# A minibinder at the aspartate loop of an NTF2 family protein

An aspartate sat on a loop of the target, beside a hydrophobic patch of isoleucine, methionine and phenylalanine. The target was a nuclear transport factor 2 (NTF2) family protein from a Gammaproteobacteria bacterium, and its partner was an 89-residue helical minibinder. All structures and binding outcomes here were predicted by a model, and none was measured.

Target: MSDAQDIKNTIKLYFDSMFESDPDKARAAFHREAKITGYTADGLIEMTVIEFAGFIASQPSAKAAGAEPFLETVWLNIAGDTAVALIRDDYIGNRYLDTLSLLKCENKWLIYNKLFHIEGPAK

Starting binder: MEEALRFLLDYYREAERTGGRADDPRVVRAAERTQAAVEGDPRLLGSGVHYFVFLAAFSLNEGDLRNFRYHARRAIRALRKYIRAARAQ

This is the structural model for those sequences.
Amino acid sequence: MSDAQDIKNTIKLYFDSMFESDPDKARAAFHREAKITGYTADGLIEMTVIEFAGFIASQPSAKAAGAEPFLETVWLNIAGDTAVALIRDDYIGNRYLDTLSLLKCENKWLIYNKLFHIEGPAK
Amino acid sequence: MEEALRFLLDYYREAERTGGRADDPRVVRAAERTQAAVEGDPRLLGSGVHYFVFLAAFSLNEGDLRNFRYHARRAIRALRKYIRAARAQ
């Protein structure tokens, strides 16, 4: 399986963690030292993976509520064992534009940093 | 939003009363009521309040009362802002 497909699978796993409120999927998609950072209208968010996984578990499941999933890859650039992706996804009422950095660690691609921007309300 | 603020202020008071005992039954009930009120208010969907309430509770569960206060105060400020905006419309 290509690096591009493996990265897309990791990004899907990350999205599924939020859509399904499944913290185990978040912990599986992120490097253990990863950070999740971005601004809300109410201030800066800085979270570890443990905090983000906990946050995911604390939110009602969009999947169980019958919400329409939205995940779009804008672009992906791979440089050896590193990668950067720009994606859009819907979560908790917002459309996020995420810059993700990734590392290939022991043949697994893991998200190392999520830097998010809120574009506005979800559809 | 008014309900979420009322429960959050109670949560803050109970956390202070106990010196940060996250396992105290009244603290647990206050946290649960606050989270439910935030999640149940469609006007708060997409706001930072969801994050701040979660991080406050996470901090208290880790025994970090200082960080609980920091995040809870962020949630209080945001809720007051939203309530004022709604009343001005």
């Amino acid at each position: 399986m290509s690096d591009a497909q493996d990265i897309k699978n990791t990004i899907k796993l990350y999205f599924d963690s939020m859509f399904e409120s499944d913290p185990d999927k978040a912990r599986a998609a992120f490097h253990r030292e990863a950070k999740i950072t971005g601004y809300t209208a109410d201030g800066l968010i800085e979270m570890t993976v443990i905090e983000f996984a906990g946050f995911i578990a604390s939110q009602p499941s969009a999947k169980a509520a019958g919400a329409e999933p939205f995940l779009e890859t804008v672009w992906l650039n791979i440089a050896g064992d590193t990668a950067v992706a720009l994606i859009r996804d819907d979560y908790i009422g917002n459309r996020y534009l995420d810059t993700l950095s990734l590392l290939k660690c022991e043949n697994k691609w893991l998200i190392y940093n999520k830097l998010f921007h809120i574009e506005g309300p979800a559809k | 939003m008014e309900e979420a603020l009322r429960f959050l202020l109670d949560y803050y008071r109970e956390a202070e009363r106990t010196g940060g005992r996250a396992d105290d039954p009244r603290v647990v009930r206050a946290a649960e009521r606050t989270q439910a009120a935030v999640e149940g208010d469609p006007r708060l969907l997409g706001s930072g309040v969801h994050y701040f309430v979660f991080l406050a509770a996470f901090s208290l569960n880790e025994g970090d009362l200082r960080n609980f206060r920091y995040h809870a105060r962020r949630a209080i400020r945001a809720l007051r802002k939203y309530i004022r905006a709604a009343r001005a419309q």

The binder laid helix 3 across the patch, while helix 4 met the aspartate, target D42. Each variant was made by mutating the incumbent, the best binder so far.

## Helix 3 and the loop before it

The first variant was L45G/F54N. The binder's loop residue L45 had touched target I92 and G93, while F54 in helix 3 had covered target E51, G54, F55 and S58. The pair left predicted affinity far lower. G45 only grazed target N94, and N54 kept target F55 while hydrogen-bonding to S58 and Q59. These bonds probably could not repay the loss of two large hydrophobic groups.

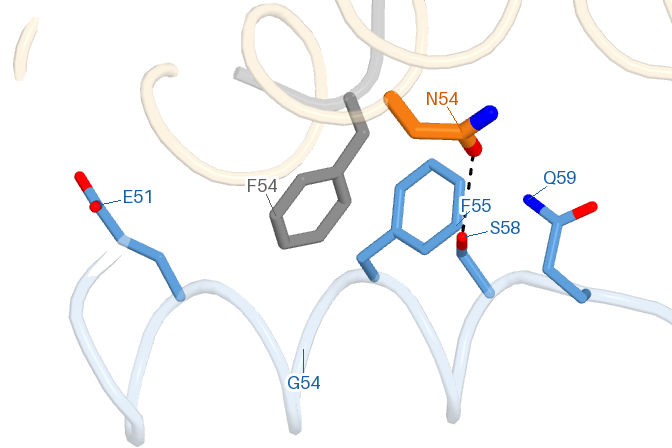
F54N beside target E51, G54, F55, S58 and Q59, with the old side chain gray, the new one orange and target residues blue. The close-ups each come from a single predicted structure, whose polar contacts are dashed; a bond that most other predictions lack is treated as absent in the text.

L55Y replaced a helix 3 leucine resting on target M47 and E51. Its computed affinity trailed the incumbent's by a wide margin. The tyrosine kept both partners and bonded to the target's E46 backbone, but binder F54, R74 and A78 lost contacts, suggesting that the larger ring shifted the binder.

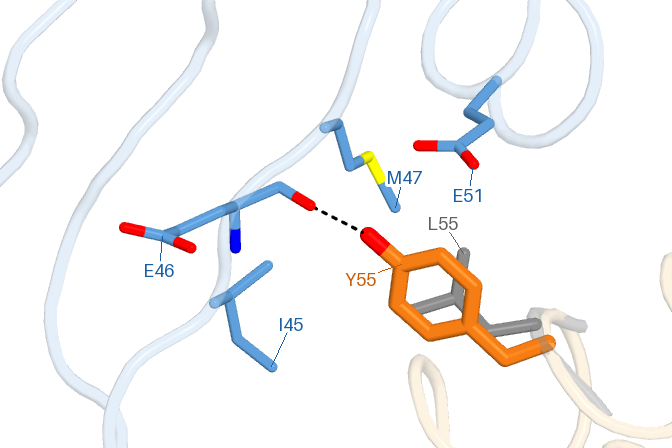
L55Y beside target I45, E46, M47 and E51.

L45T shortened the leucine lying against target I92 and G93. Once it was made, the modelled grip was about as tight as before. Threonine retained only target G93, so this side chain's contact with I92 seemed dispensable. The incumbent stayed.

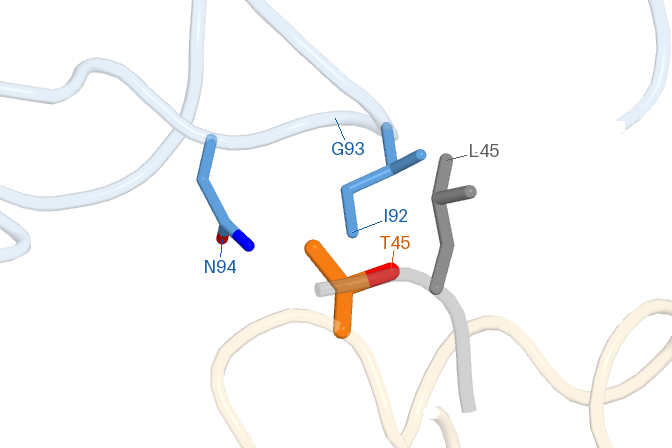
L45T beside target I92, G93 and N94.

Next came F52Y, which added a hydroxyl to a helix 3 ring touching target D42 and I45. It worsened predicted binding. The tyrosine kept both contacts and bonded to the target's D42 backbone, and binder G48 gained a bond to target T40, so the contacts did not explain the decline.

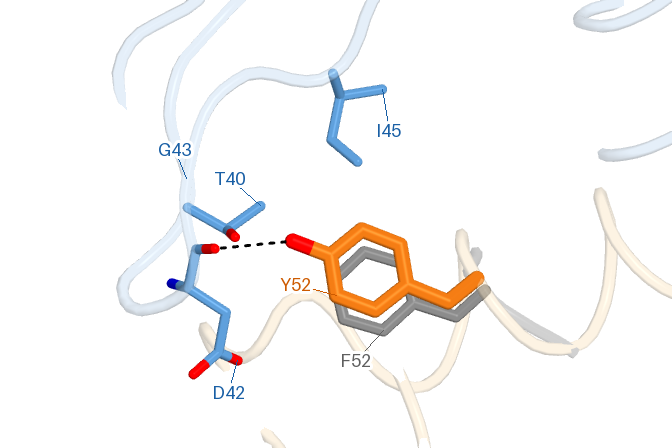
F52Y beside target T40, D42, G43 and I45.

Y51M/L55Y repeated the replacement of the leucine on target M47 and E51. It also removed binder Y51, which had nestled among target T40, I45, M47, F55 and I92 and hydrogen-bonded to Y96. Computed affinity came out far lower, and the binder could not be placed reliably. L55Y had been very costly alone, so the methionine's share was unclear.

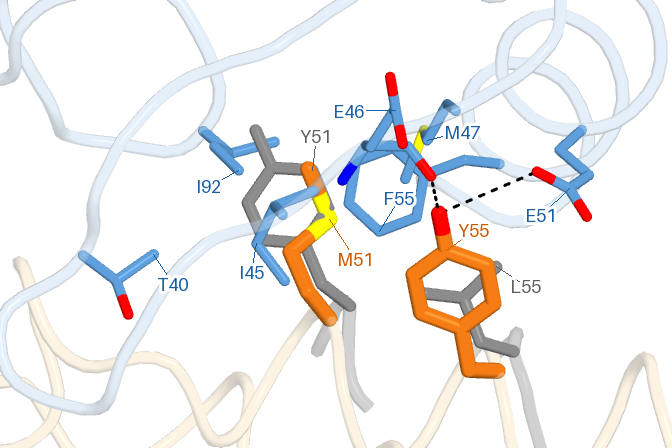
Y51M/L55Y with target I45, M47, E51, F55 and I92.

F54S/L55R made polar two neighbors that had together covered target M47, E51, G54, F55 and S58. The predicted affinity fell short of the incumbent's. S54 bonded to target Q59, and R55 formed a salt bridge with target E51 and a bond to the E46 backbone, while binder K81 lost its bridge to target D42. Polar links again seemed a poor substitute for hydrophobic cover.

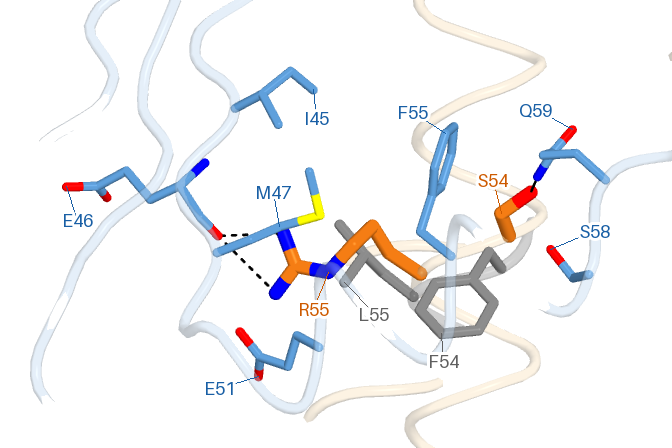
F54S/L55R beside target E46, M47, E51, F55 and Q59.

Farther along helix 3, F58L replaced a ring leaning on target I50 and E51. With it, the binder was expected to hold more loosely. Leucine reached only target E51, which binder F54 and L55 no longer touched, so the ring may have helped seat this whole stretch.

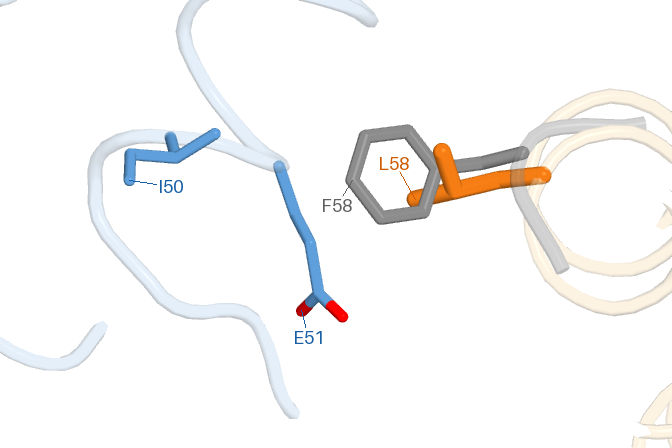
F58L beside target I50 and E51.

S47Y enlarged a loop serine that had only brushed target D42. Modelled binding weakened. The new residue made a backbone-to-backbone bond with target A41, but binder L45, L55 and F58 lost packing, which perhaps outweighed the bonds gained here and elsewhere.

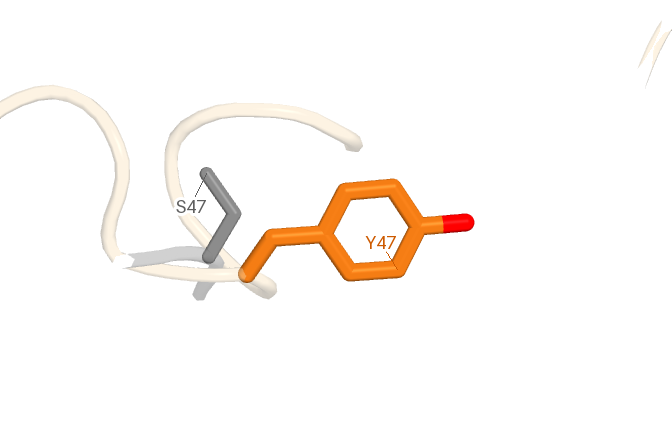
S47Y, with the old binder laid onto the new pose and no target residue near enough to draw.

L45S/G48N altered the leucine on target I92 and G93 and a helix 3 glycine whose backbone bonded to target D42. Predicted affinity ended far lower, with no dependable binding geometry. Since position 45 had tolerated threonine, crowding at position 48 was plausible, though neither mutation was tested alone.

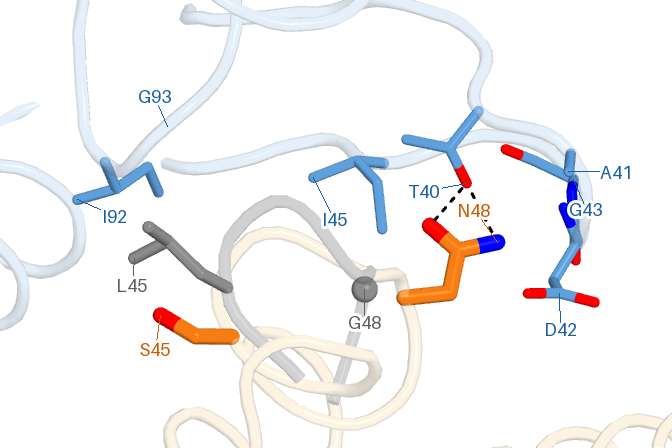
L45S/G48N with target T40, A41, D42, I92 and G93.

H50S trimmed a helix 3 histidine resting on target F55. Its computed affinity exceeded the incumbent's, and it was carried forward. Serine scarcely reached target F55 and I92, but the backbones of binder G46 and G48 gained bonds to target A41 and T40, respectively. In this setting, the smaller residue may have let the backbone settle against the aspartate loop.

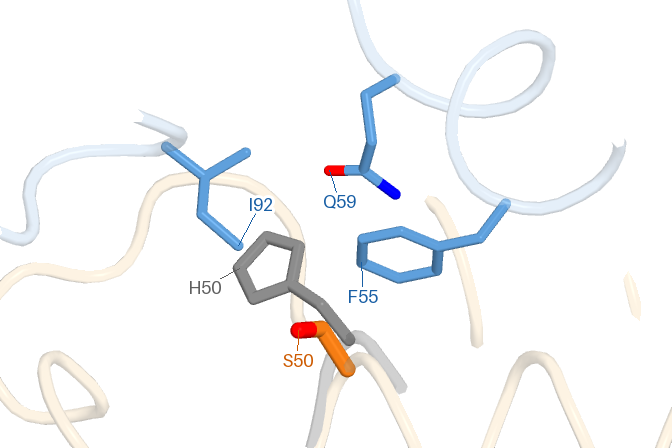
H50S beside target F55, Q59 and I92.

## Helices 3 and 4 around the aspartate loop

F58L/Y82N changed the ring on target I50 and E51 along with a helix 4 tyrosine that had touched and hydrogen-bonded to target D42. The modelled grip became far looser than that of the H50S incumbent. L58 again missed target I50, and N82 hardly reached target D42, so shortening probably weakened both areas.

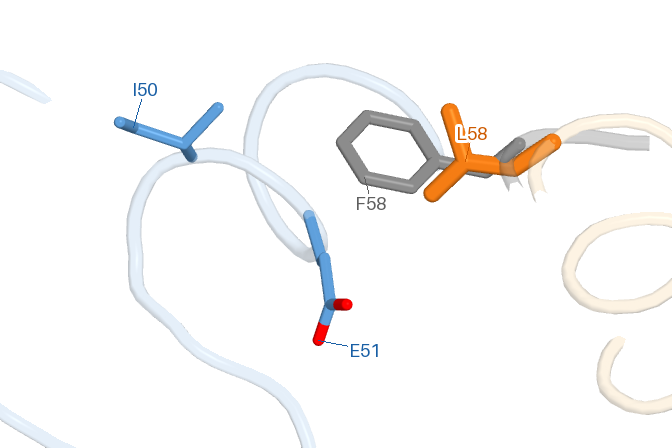
F58L, from F58L/Y82N, beside target I50 and E51.

S50T/R74K altered the serine skimming target F55 and I92 and a helix 4 arginine bonded to the target's L44 backbone. The pair worsened predicted binding. T50 gained packing on target F55, while K74 lost the backbone bond. Lysine's shorter reach was a plausible cause, although threonine could have contributed.

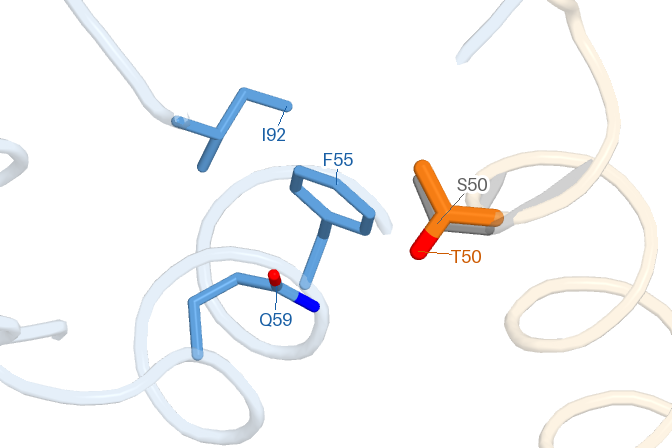
S50T beside target F55, Q59 and I92.

F54H replaced the phenylalanine lying along the target helix around G54 and F55. It left computed affinity lower. Histidine kept those two contacts and bonded to the backbones of target E51 and F55, but binder E39, L45 and G46 lost contacts. As with asparagine and serine, a polar group seemed to suit this surface less well.

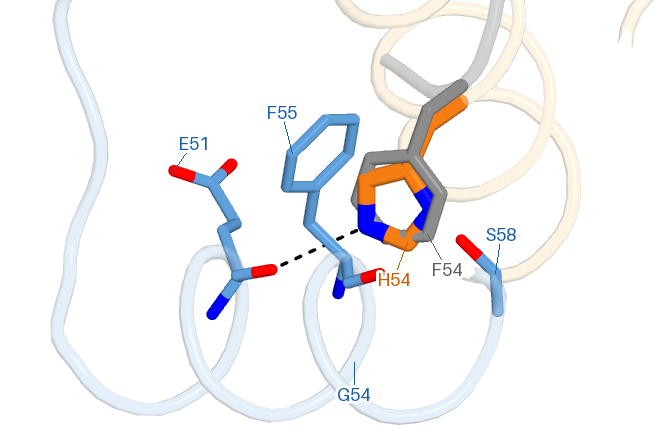
F54H beside target E51, G54, F55 and S58.

G46Q/V49Y enlarged a loop glycine, whose backbone bonded to target A41 and N94, and a helix 3 valine just within reach of target D42. Predicted affinity fell far behind the incumbent's. Q46 reached target I118 but lost the N94 bond, Y49 added nothing, and binder Y82 let go of target D42. The extra bulk probably disturbed the fit around the aspartate.

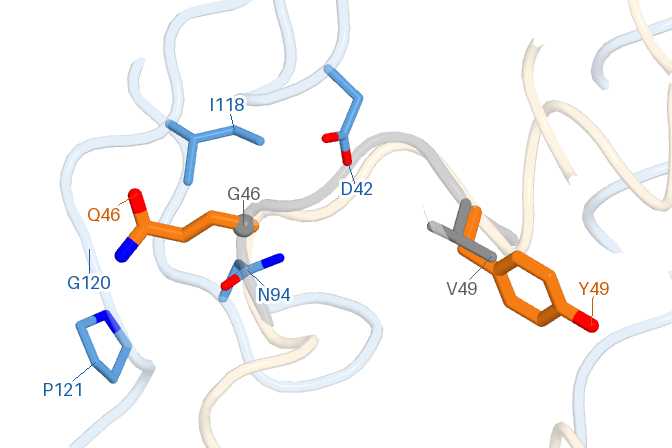
G46Q/V49Y beside target D42, N94 and I118.

F58R/R74I removed both the ring on target I50 and E51 and the arginine bonded to target L44. Once they were gone, the binder was expected to grip far more loosely. No trustworthy pose emerged, but isoleucine's side chain cannot donate a hydrogen bond, and a charge may have been unwelcome beside target I50.

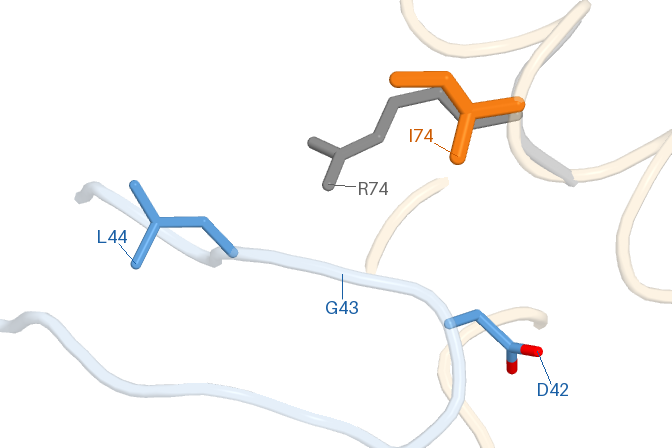
R74I beside target D42, G43 and L44, with the variant laid onto the earlier design's pose.

F52L/Y82R replaced two rings touching target D42; the first had also met target I45, and the second had hydrogen-bonded to the aspartate. The pair improved predicted binding and joined H50S in the incumbent. L52 kept only target I45, R82 formed a salt bridge with target D42, and the backbone of binder V49 bonded to that aspartate too. A carboxylate plausibly preferred these partners to aromatic rings, though neither mutation could be credited alone.

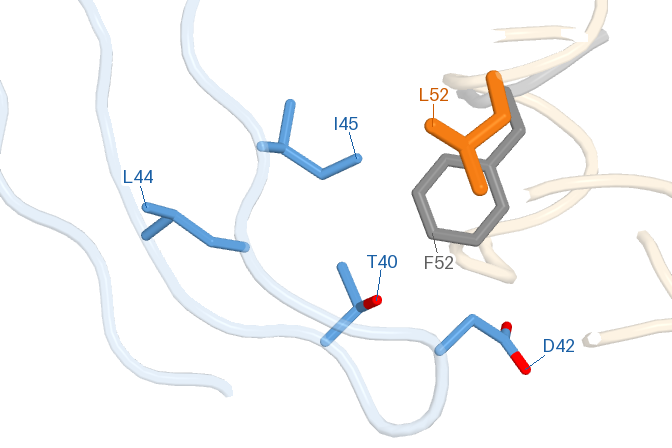
F52L beside target T40, D42, L44 and I45.

## The hydrophobic patch and its rim

G46F/Y51W enlarged the glycine bonded to target N94 and the tyrosine that sat in the patch, bonded to target Y96. Modelled affinity came out lower. F46 kept its backbone bond and took over target I92 from binder L45. W51 reached target F52 and Y91 but lost T40 and the Y96 bond. The larger rings may have traded contacts without improving the fit.

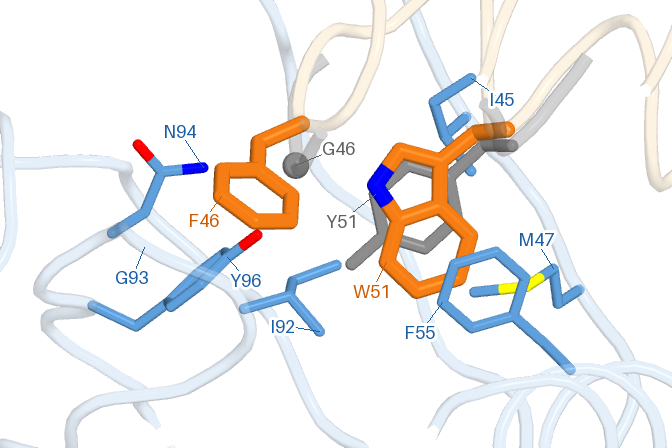
G46F/Y51W beside target I45, M47, F55, I92, N94 and Y96.

E16V/S50H changed a helix 1 glutamate with no lasting target contact and restored histidine where serine now grazed target F55 and Q59. Its predicted affinity surpassed the incumbent's, and both mutations were kept. H50 rested on target F55 and bonded to Q59, which binder E39 also engaged, while V16 made no steady contact. Histidine's removal had helped earlier, so either its value depended on F52L/Y82R or V16 helped in a way the contacts did not show.

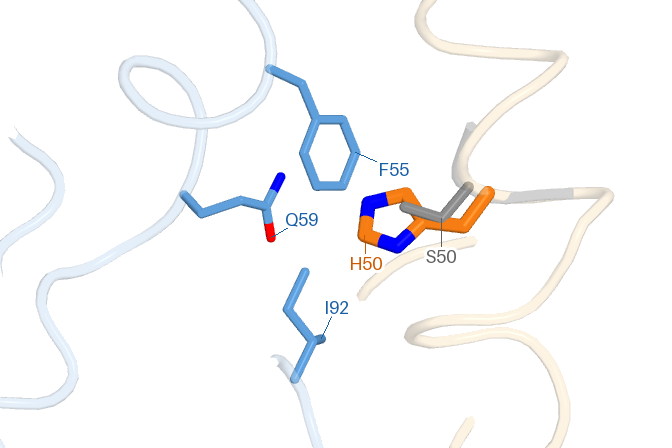
S50H beside target F55, Q59 and I92.

Y51F removed the hydroxyl bonded to target Y96 from the ring lying on target I45, M47 and F55. The modelled grip was about as tight as the incumbent's, and tyrosine stayed. Phenylalanine kept the packing and added target T40, suggesting that the ring mattered more than the hydrogen bond.

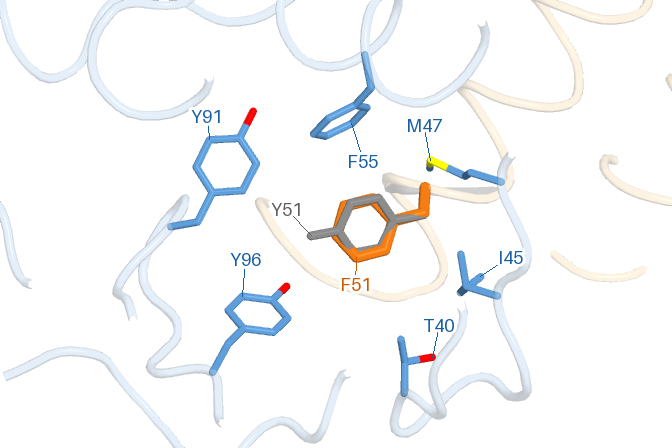
Y51F beside target T40, I45, M47, F55 and Y96.

## The whole interface

The best design carried E16V/F52L/Y82R, with position 50 back at histidine. It was predicted to bind far better than the starting design, through a confidently modelled interface.

Final binder: MEEALRFLLDYYREAVRTGGRADDPRVVRAAERTQAAVEGDPRLLGSGVHYLVFLAAFSLNEGDLRNFRYHARRAIRALRKRIRAARAQ

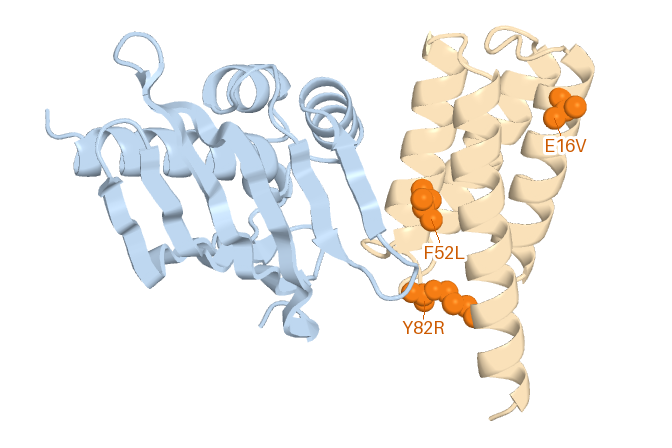
The final complex, with the target pale blue, the binder pale orange and side chains that differ from the start as orange spheres.

The predictions favored a hydrophobic face on binder helix 3: tyrosine or phenylalanine at 51 against target I45, M47 and F55, phenylalanine at 54 over target G54 and F55, leucine at 55 on target M47, and phenylalanine at 58 reaching target I50. Around target D42, they favored backbone bonds from binder G48 and V49, leucine at 52 paired with arginine at 82, and arginine at 74 for the target's L44 backbone. Binder position 45 tolerated threonine, and the choice between histidine and serine at 50 remained unsettled. The predictions disfavored variants with polar replacements on the hydrophobic face, a smaller residue at 58, or extra bulk at binder positions 46 to 49, even when new hydrogen bonds appeared.